A histidine marks the binding site on this target, an HPt domain-containing protein from Eggerthellales. Domains of this family typically use a histidine to relay a phosphoryl group. The binder is a 94-residue minibinder. All structures and binding outcomes here are predicted from models of the complex, and none is measured.

Target: MANQVPSEVVETLYQIAGGDYAGVIGRLRTNERIAKFVTMFADDASYATLIDNMAAENWDEAFRAAHTLKGTARDMGFIDLSDRASEVTEALRASDTARAKELLPTVENAYKQVADAIAMFR

Starting binder: MMKEIVEKIYELYLERKISFEEAYYLPKELFAVDEELLEAYKKFLKGEDGGGLLYKALVKVMKEKGENVDDALEIIWVVMKLRNSDENLDEILQ

The predicted pose of the binder on its target:
Amino acid sequence: MANQVPSEVVETLYQIAGGDYAGVIGRLRTNERIAKFVTMFADDASYATLIDNMAAENWDEAFRAAHTLKGTARDMGFIDLSDRASEVTEALRASDTARAKELLPTVENAYKQVADAIAMFR
Amino acid sequence: MMKEIVEKIYELYLERKISFEEAYYLPKELFAVDEELLEAYKKFLKGEDGGGLLYKALVKVMKEKGENVDDALEIIWVVMKLRNSDENLDEILQ
Repeated sequence: MANQVPSEVVETLYQIAGGDYAGVIGRLRTNERIAKFVTMFADDASYATLIDNMAAENWDEAFRAAHTLKGTARDMGFIDLSDRASEVTEALRASDTARAKELLPTVENAYKQVADAIAMFR
Repeated sequence: MMKEIVEKIYELYLERKISFEEAYYLPKELFAVDEELLEAYKKFLKGEDGGGLLYKALVKVMKEKGENVDDALEIIWVVMKLRNSDENLDEILQ
């Protein structure tokens, strides 16, 4: 009950992150739930797992991590990050690992945008 | 506790010790104690519920079991990751 989160705080987070606030509030219904899920997203291992397995050239695990990151980012309304993760996912599906490596910095940049936005409001 | 069981199932899936189908089946068994919870779980995995039905059903069952209802969102987060882990989910949910 005392855990009300002002909508302006969450909306501003999504503007900075380049996300779709209207979509995420429609799915999760309250800013309190969004704030908790944002924390879980920030602590989630999928991004680090993707980075580590791309570096190790463990393509099966990189694919699983990229696919999961794409889906969780989409569900959280982090659209640019989801789109970049999808591009890596598709490159790995096609076994085009050179293309996946070329694309990975775009995922890193999109993730940094989200992470920086979360950090500003934590 | 429901949260710890669901988290362990996902961990085993990530470690490739169980298949995706097994990771789907085990939480289904856990949730089958309540028809509403089981149906909400199935709808959530199919993308037919954004999480509201699952949350409501989880809180109800967790209150009945005396579990910490604050864990409901953590359970949904893990199930959401499971939903997003396997592109063949529709074939499995047939």

The binder meets the target mainly through its fifth helix, which runs from Arg33 and Phe37 to that histidine, His67. Each mutant is built on, and compared with, the reference: the best design so far, initially the starting binder. Edited residues are the binder's, and the residues they contact are the target's.

The first mutant changes glutamate 15 to serine, leucine 73 to lysine, lysine 81 to arginine and glutamate 87 to arginine. Glu15 grazes Arg64, Leu73 lies against Arg33, Lys36 and Phe37, Lys81 pairs with Asp44, and Glu87 touches His67 and pairs with Arg93. The target is predicted to find this a far looser partner. No reliable pose emerges, possibly because positions 73 and 87 now bring positive charge to positive patches.

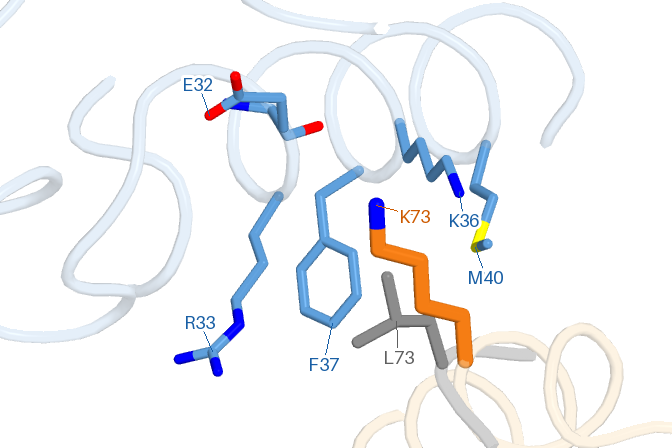
Leucine 73 to lysine, overlaid on the reference pose near Arg33, Lys36 and Phe37, with the old side chain gray, the new one orange and target residues blue. Here and below, any dashes link polar atoms that lie close in one sampled model; some don't hold up in repeat predictions, and the text doesn't count them.

The second mutant changes leucine 73 to tyrosine, at the same patch, and glutamate 74 to lysine, where the glutamate rests on Met40. The predicted result is a gain in binding, and this becomes the reference. Tyr73 keeps the leucine's partners and adds Met40, Lys74 only brushes Met40, and binder Trp77 gains a hydrogen bond to Asp44. The broad ring probably covers the patch better, although the edits are not separated.

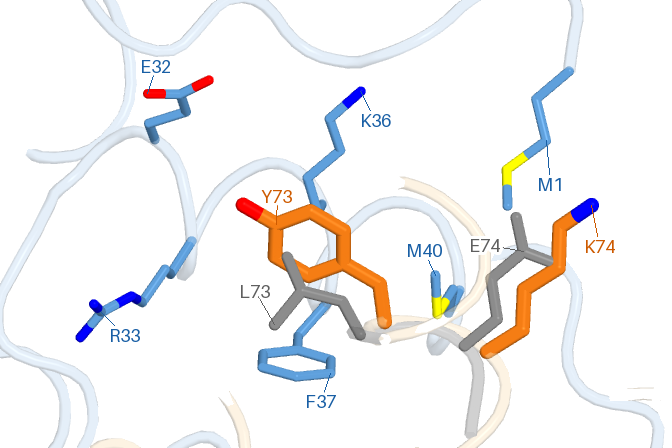
Leucine 73 to tyrosine and glutamate 74 to lysine, near Arg33, Lys36, Phe37 and Met40.

Next come arginine 16 to lysine, glycine 50 to glutamate and asparagine 84 to serine. Arg16 pairs with Glu61 and lies along Arg64, and Gly50 skims Arg27 and Leu28. Asn84 sits on Gly71 and hydrogen-bonds to His67, Arg74 and Asp75. Computed affinity decreases. Lys16 keeps only Glu61, Glu50 meets Arg27 but nears the like-charged Asp75, and Ser84 loses the bonds to Arg74 and Asp75. Any of these could contribute.

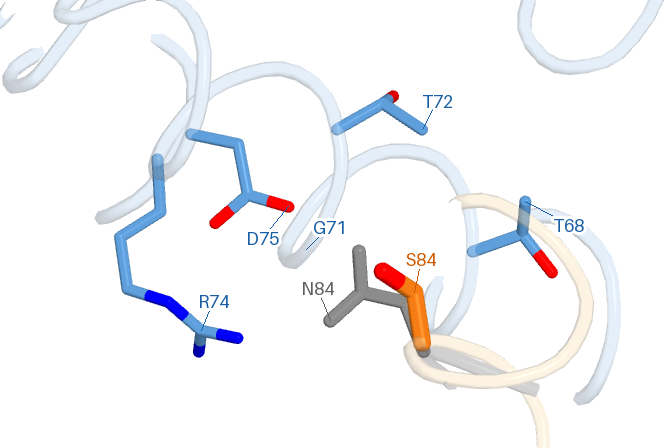
Asparagine 84 to serine, near Gly71, Arg74 and Asp75.

The fourth mutant combines arginine 83 to alanine with asparagine 84 to glutamine, neighbors that both engage Asp75. The modeled interaction suffers severely, and no dependable pose remains. Alanine cannot form the salt bridge, and glutamine may be too long for the space over Gly71.

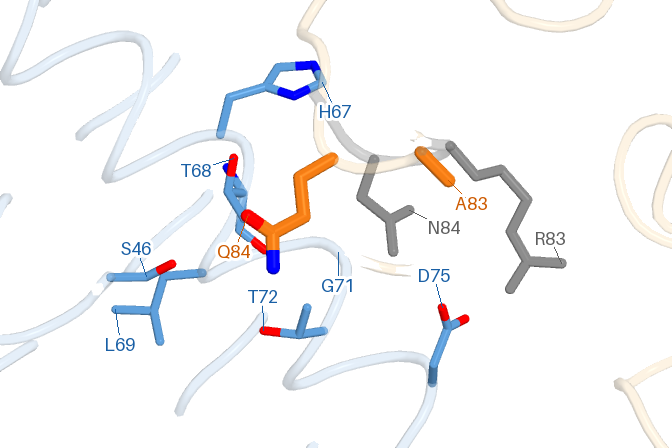
Arginine 83 to alanine and asparagine 84 to glutamine, overlaid on the reference pose near Gly71 and Asp75.

The fifth changes glycine 52 to aspartate, aspartate 86 to glutamate and glutamate 87 to proline. Gly52 is marginally in contact with Arg27 and Arg33, as Asp86 is with His67, while Glu87 pairs with Arg93. The binder is expected to gain affinity, and all three edits are kept. Asp52 rests on Arg29 and forms a salt bridge with Arg33, Pro87 settles against Phe63 and His67, and position 86 stays peripheral. These contacts apparently outweigh the lost Arg93 pair and a looser hold of binder Tyr13 on Arg64.

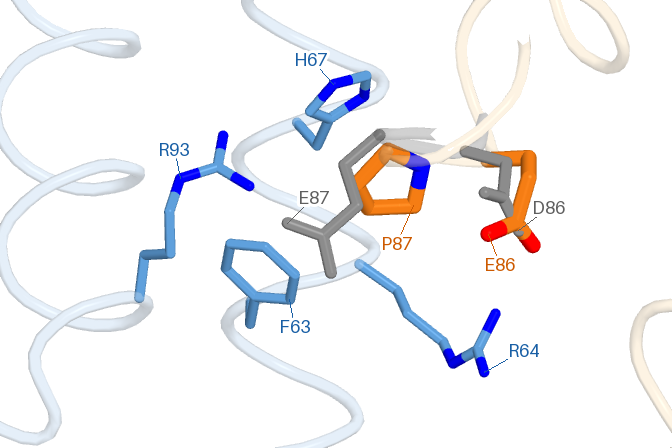
Aspartate 86 to glutamate and glutamate 87 to proline, near Phe63, His67 and Arg93.

The sixth changes tyrosine 13 to phenylalanine, arginine 83 to glutamine and glutamate 86 to aspartate. The original residues hydrogen-bond to Arg64, pair with Asp75 and graze His67, respectively. The target is predicted to find this a looser partner. Phe13 bonds to Arg64 through its backbone and Asp86 changes little, but Gln83 has no lasting contact, making the missing salt bridge the likeliest cause.

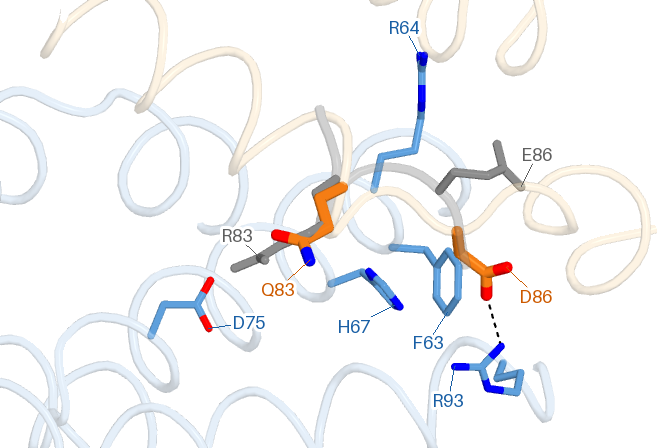
Arginine 83 to glutamine and glutamate 86 to aspartate, near His67 and Asp75.

The seventh changes lysine 81 to methionine, asparagine 84 to lysine and glutamate 86 to arginine. Lys81 pairs with Asp44, Asn84 bonds to His67, Gly71 and Asp75, and Glu86 skirts His67. The computed result is a large loss, with no credible pose. Methionine removes a charge pair, and lysine probably fits poorly where the compact asparagine sits.

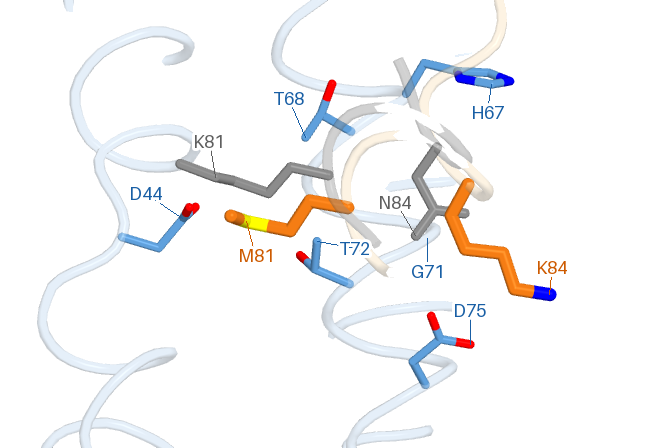
Lysine 81 to methionine and asparagine 84 to lysine, near Asp44, Gly71 and Asp75.

The eighth changes methionine 62 to leucine and leucine 82 to phenylalanine, in the fourth and fifth helices. Neither original residue has a steady partner on the target. Predicted affinity increases, and the mutant becomes the reference. The new residues also stay off the target, while binder Lys81 gains packing on Asp44 and Trp77 loses it on Thr72. The contacts do not explain the gain, which may reflect packing within the binder.

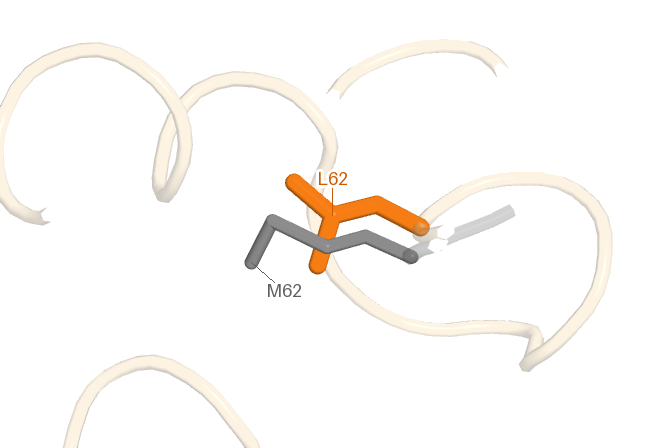
Methionine 62 to leucine, with no target residue close enough to draw.

The ninth changes aspartate 52 to proline and tyrosine 55 to tryptophan. Asp52 touches Arg29 and pairs with Arg33, against which Tyr55 also lies. The modeled interaction suffers. Trp55 retains that packing and Pro52 contacts Arg27 and Arg29, but the salt bridge is gone, suggesting that packing alone is a poor substitute here.

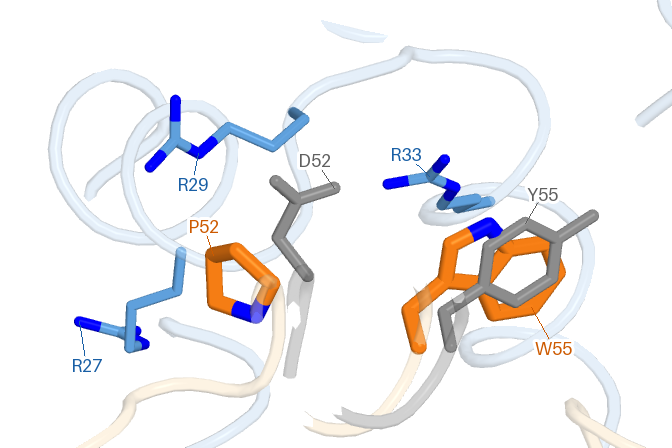
Aspartate 52 to proline and tyrosine 55 to tryptophan, near Arg27, Arg29 and Arg33.

The tenth changes tyrosine 73 to lysine, tryptophan 77 to leucine and arginine 83 to lysine. Tyr73 covers Arg33, Lys36 and Phe37, Trp77 spans Phe37, Met40, Phe41, Asp44 and Met76, and Arg83 pairs with Asp75. The binder is expected to lose much affinity, and the model cannot place it with confidence. Removing both rings probably strips the hydrophobic center, while Lys73 again faces positive charge.

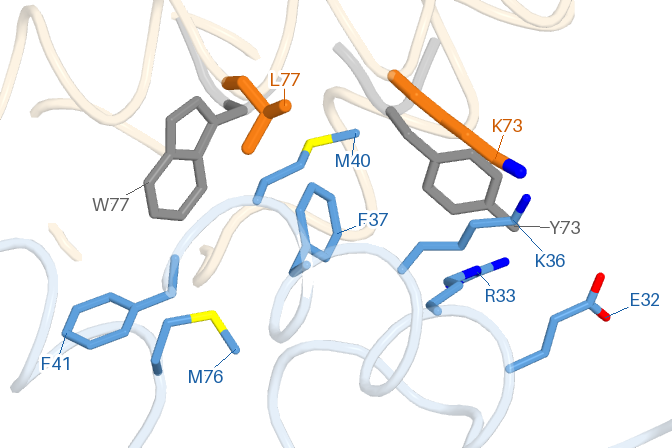
Tyrosine 73 to lysine and tryptophan 77 to leucine, overlaid on the reference pose near Lys36, Phe37, Met40 and Phe41.

The eleventh changes methionine 2 to isoleucine, proline 27 to glycine, leucine 53 to glutamate and isoleucine 76 to valine. Only Ile76 has a steady partner, Phe37. The target is predicted to find this a tighter partner, and all four edits enter the reference. Val76 still meets Phe37 and the others remain off the target, so the contacts offer no explanation.

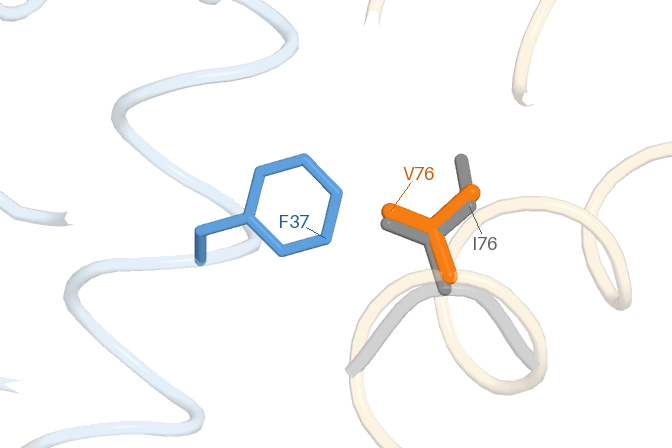
Isoleucine 76 to valine, beside Phe37.

The twelfth changes arginine 16 to tyrosine, aspartate 52 to glutamate, tyrosine 55 to arginine and arginine 83 to tyrosine. The arginines pair with Glu61 and Asp75, and the other two residues engage Arg33. The computed result is a large loss. Glu52 preserves its salt bridge, and Tyr16 lies on Glu61 and Arg64 and bonds to the Asp60 backbone, but Tyr83 scarcely reaches Asp75. Losing both arginine charge pairs while setting Arg55 against the like-charged Arg33 plausibly accounts for the drop.

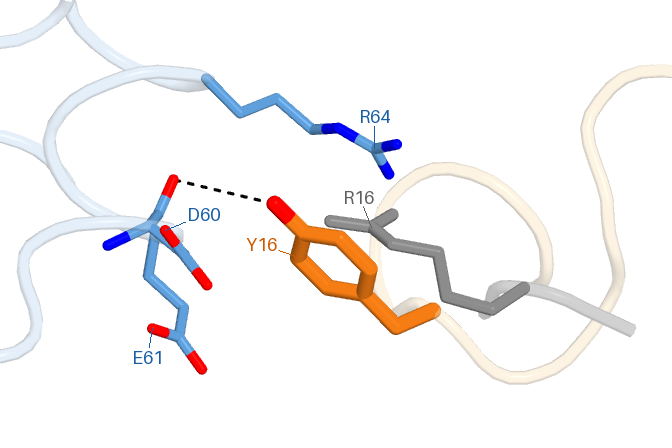
Arginine 16 to tyrosine, near Asp60, Glu61 and Arg64.

The thirteenth changes glycine 50 to glutamine and lysine 56 to glutamate. Gly50 lightly touches Arg27 and Leu28, and Lys56 grazes Arg33. Predicted affinity decreases sharply. Gln50 packs against Arg27 and Glu56 forms a salt bridge with Arg33, so the contacts do not account for the loss. The loop may need the flexibility of glycine.

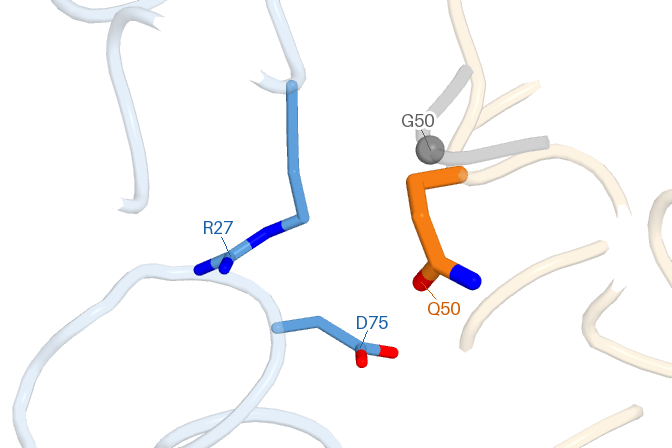
Glycine 50 to glutamine, near Arg27 and Asp75.

The fourteenth combines aspartate 52 to proline, at the Arg33 salt bridge, with methionine 80 to alanine, where the methionine lies against Asp75. The modeled interaction suffers greatly. Pro52 again trades the bridge for contact with Arg27, and Ala80 hardly reaches Asp75. The drop exceeds that of the earlier Pro52 mutant, hinting that the bulk of Met80 matters, although the backgrounds differ.

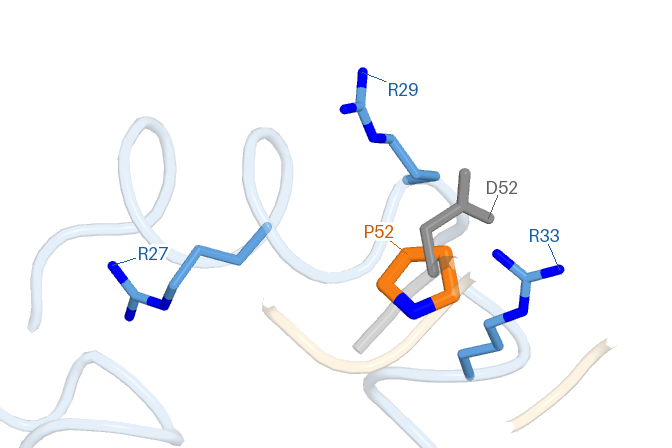
Aspartate 52 to proline, near Arg27, Arg29 and Arg33.

The fifteenth changes aspartate 52 to glutamate, tyrosine 55 to aspartate, tyrosine 73 to asparagine and proline 87 to lysine. The first three original residues surround Arg33, and Pro87 rests on Phe63. The binder is expected to lose much affinity. The Arg33 salt bridge moves from position 52 to Asp55, Asn73 bonds to Arg33 but leaves Phe37, and Lys87 loses Phe63. Polar contacts seem not to repay the lost ring packing.

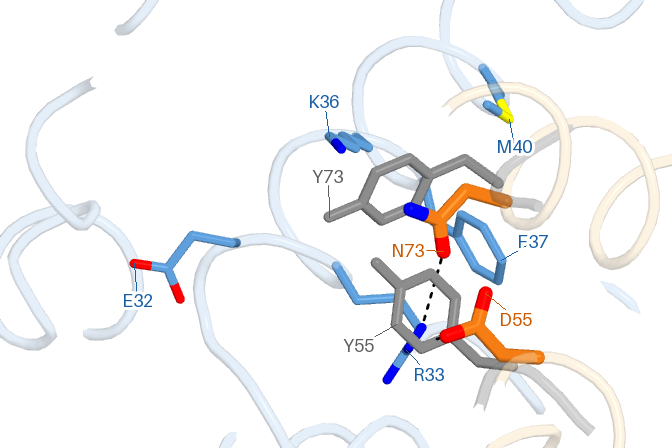
Tyrosine 55 to aspartate and tyrosine 73 to asparagine, near Arg33, Lys36 and Phe37.

The sixteenth changes aspartate 52 to glutamine, tyrosine 73 to glutamate, tryptophan 77 to isoleucine and asparagine 84 to tyrosine. The original residues supply the Arg33 salt bridge, the rings over Phe37 and the hydrogen bonds around Gly71. The target is predicted to find this a far looser partner, and no trustworthy pose results. Tyrosine may crowd Gly71, but so many contact residues change that no single cause stands out.

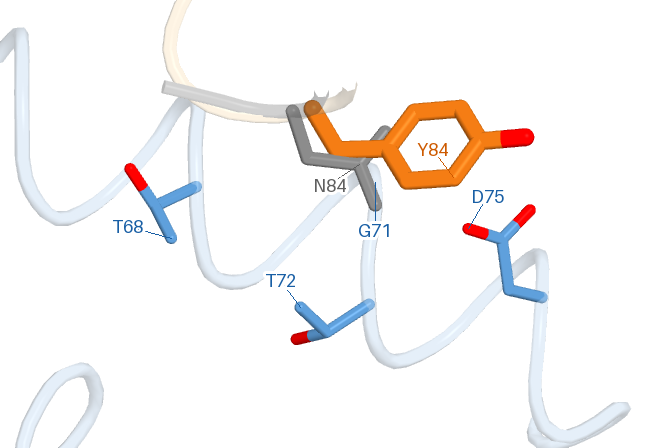
Asparagine 84 to tyrosine, overlaid on the reference pose near Gly71, Thr72 and Asp75.

The seventeenth changes arginine 16 to lysine, glycine 50 to tyrosine, tyrosine 73 to tryptophan and methionine 80 to leucine. The original residues meet Glu61 and Arg64, the edge of Arg27, the Phe37 patch and Asp75, respectively. The computed result is a large loss. Lys16 loses Arg64, but Tyr50 packs against Arg27, Trp73 keeps the tyrosine's partners and Leu80 adds Thr72. The contacts explain little, though once more a loss accompanies replacement of Gly50.

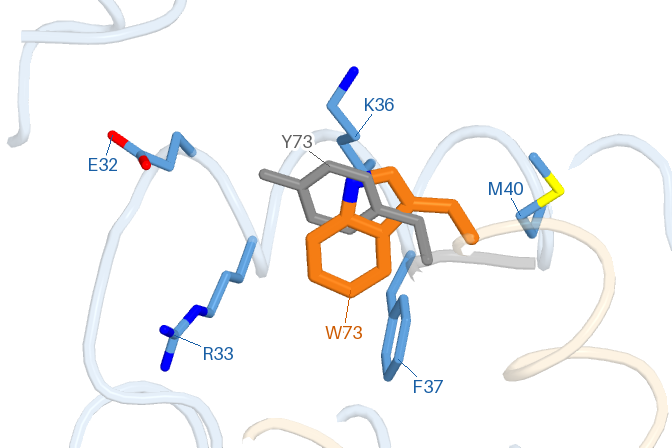
Tyrosine 73 to tryptophan, near Arg33, Lys36 and Phe37.

The eighteenth changes tyrosine 73 to phenylalanine, over Arg33, Lys36 and Phe37, and glutamate 86 to glutamine, at the fringe of His67. Predicted affinity decreases. Phe73 keeps those partners and adds Met40, while Gln86 remains marginal. The hydroxyl or the negative charge may help beside the basic target surface, but the contacts do not show which.

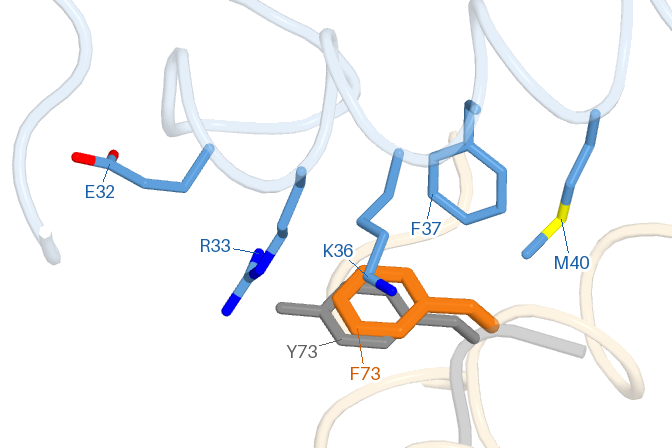
Tyrosine 73 to phenylalanine, near Arg33, Lys36, Phe37 and Met40.

The nineteenth changes arginine 16 to alanine, tyrosine 73 to asparagine, tryptophan 77 to phenylalanine and lysine 81 to arginine. Arg16 and Lys81 pair with Glu61 and Asp44, and both rings lie on Phe37. The modeled interaction suffers. Ala16 leaves the target, Asn73 bonds to Arg33 and touches Phe37 but loses Lys36, and Phe77 holds Phe37, Met40 and Phe41 but not Asp44 or Met76. Arg81 keeps its salt bridge. A retained ring at 77 and a new salt bridge from binder Asp70 to Lys36 may limit the damage.

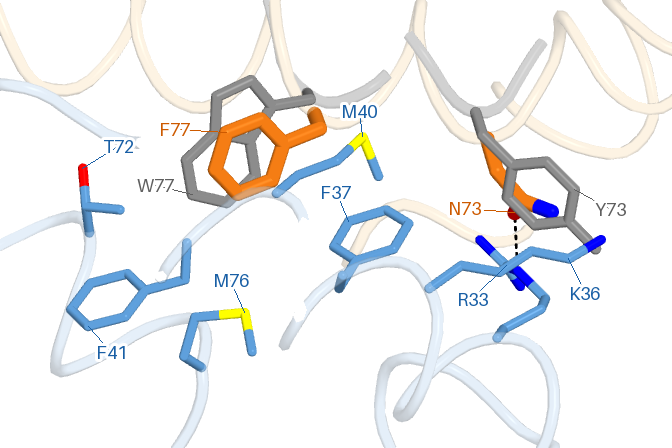
Tyrosine 73 to asparagine and tryptophan 77 to phenylalanine, near Arg33, Phe37, Met40 and Phe41.

The best design is the eleventh mutant, which accumulates the edits of the second, fifth and eighth as well as its own. It is predicted to bind far better than the starting binder, with a confidently modeled interface.

Final binder: MIKEIVEKIYELYLERKISFEEAYYLGKELFAVDEELLEAYKKFLKGEDGGDELYKALVKVLKEKGENVDDAYKIVWVVMKFRNSEPNLDEILQ

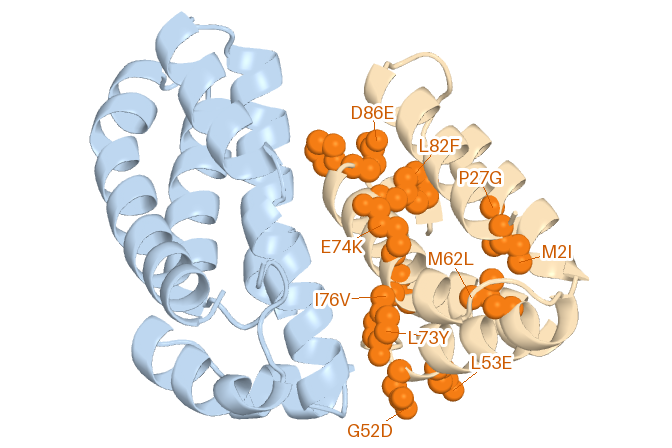
The final complex, with the target pale blue, the binder pale orange and side chains that differ from the start as orange spheres.

The predictions favor an aromatic center on the binder's fifth helix: tryptophan at 77 over the target's Phe37, Met40, Phe41 and Met76, and tyrosine at 73 across Arg33, Lys36 and Phe37, supported by valine at 76 and methionine at 80. Around it they favor complementary charges, with binder Asp52 facing Arg33, Arg16 facing Glu61, Lys81 facing Asp44 and Arg83 facing Asp75. The compact Asn84 suits the surface over Gly71, Tyr55 lies along Arg33, and Pro87 covers Phe63.

The predictions disfavor charged residues at 73, aliphatic replacements at 77, longer side chains at 84, loss of the charges at 52 or 83, and replacement of glycine 50, even when new contacts appear. Every mutant combines several edits, so these preferences are inferences rather than isolated effects.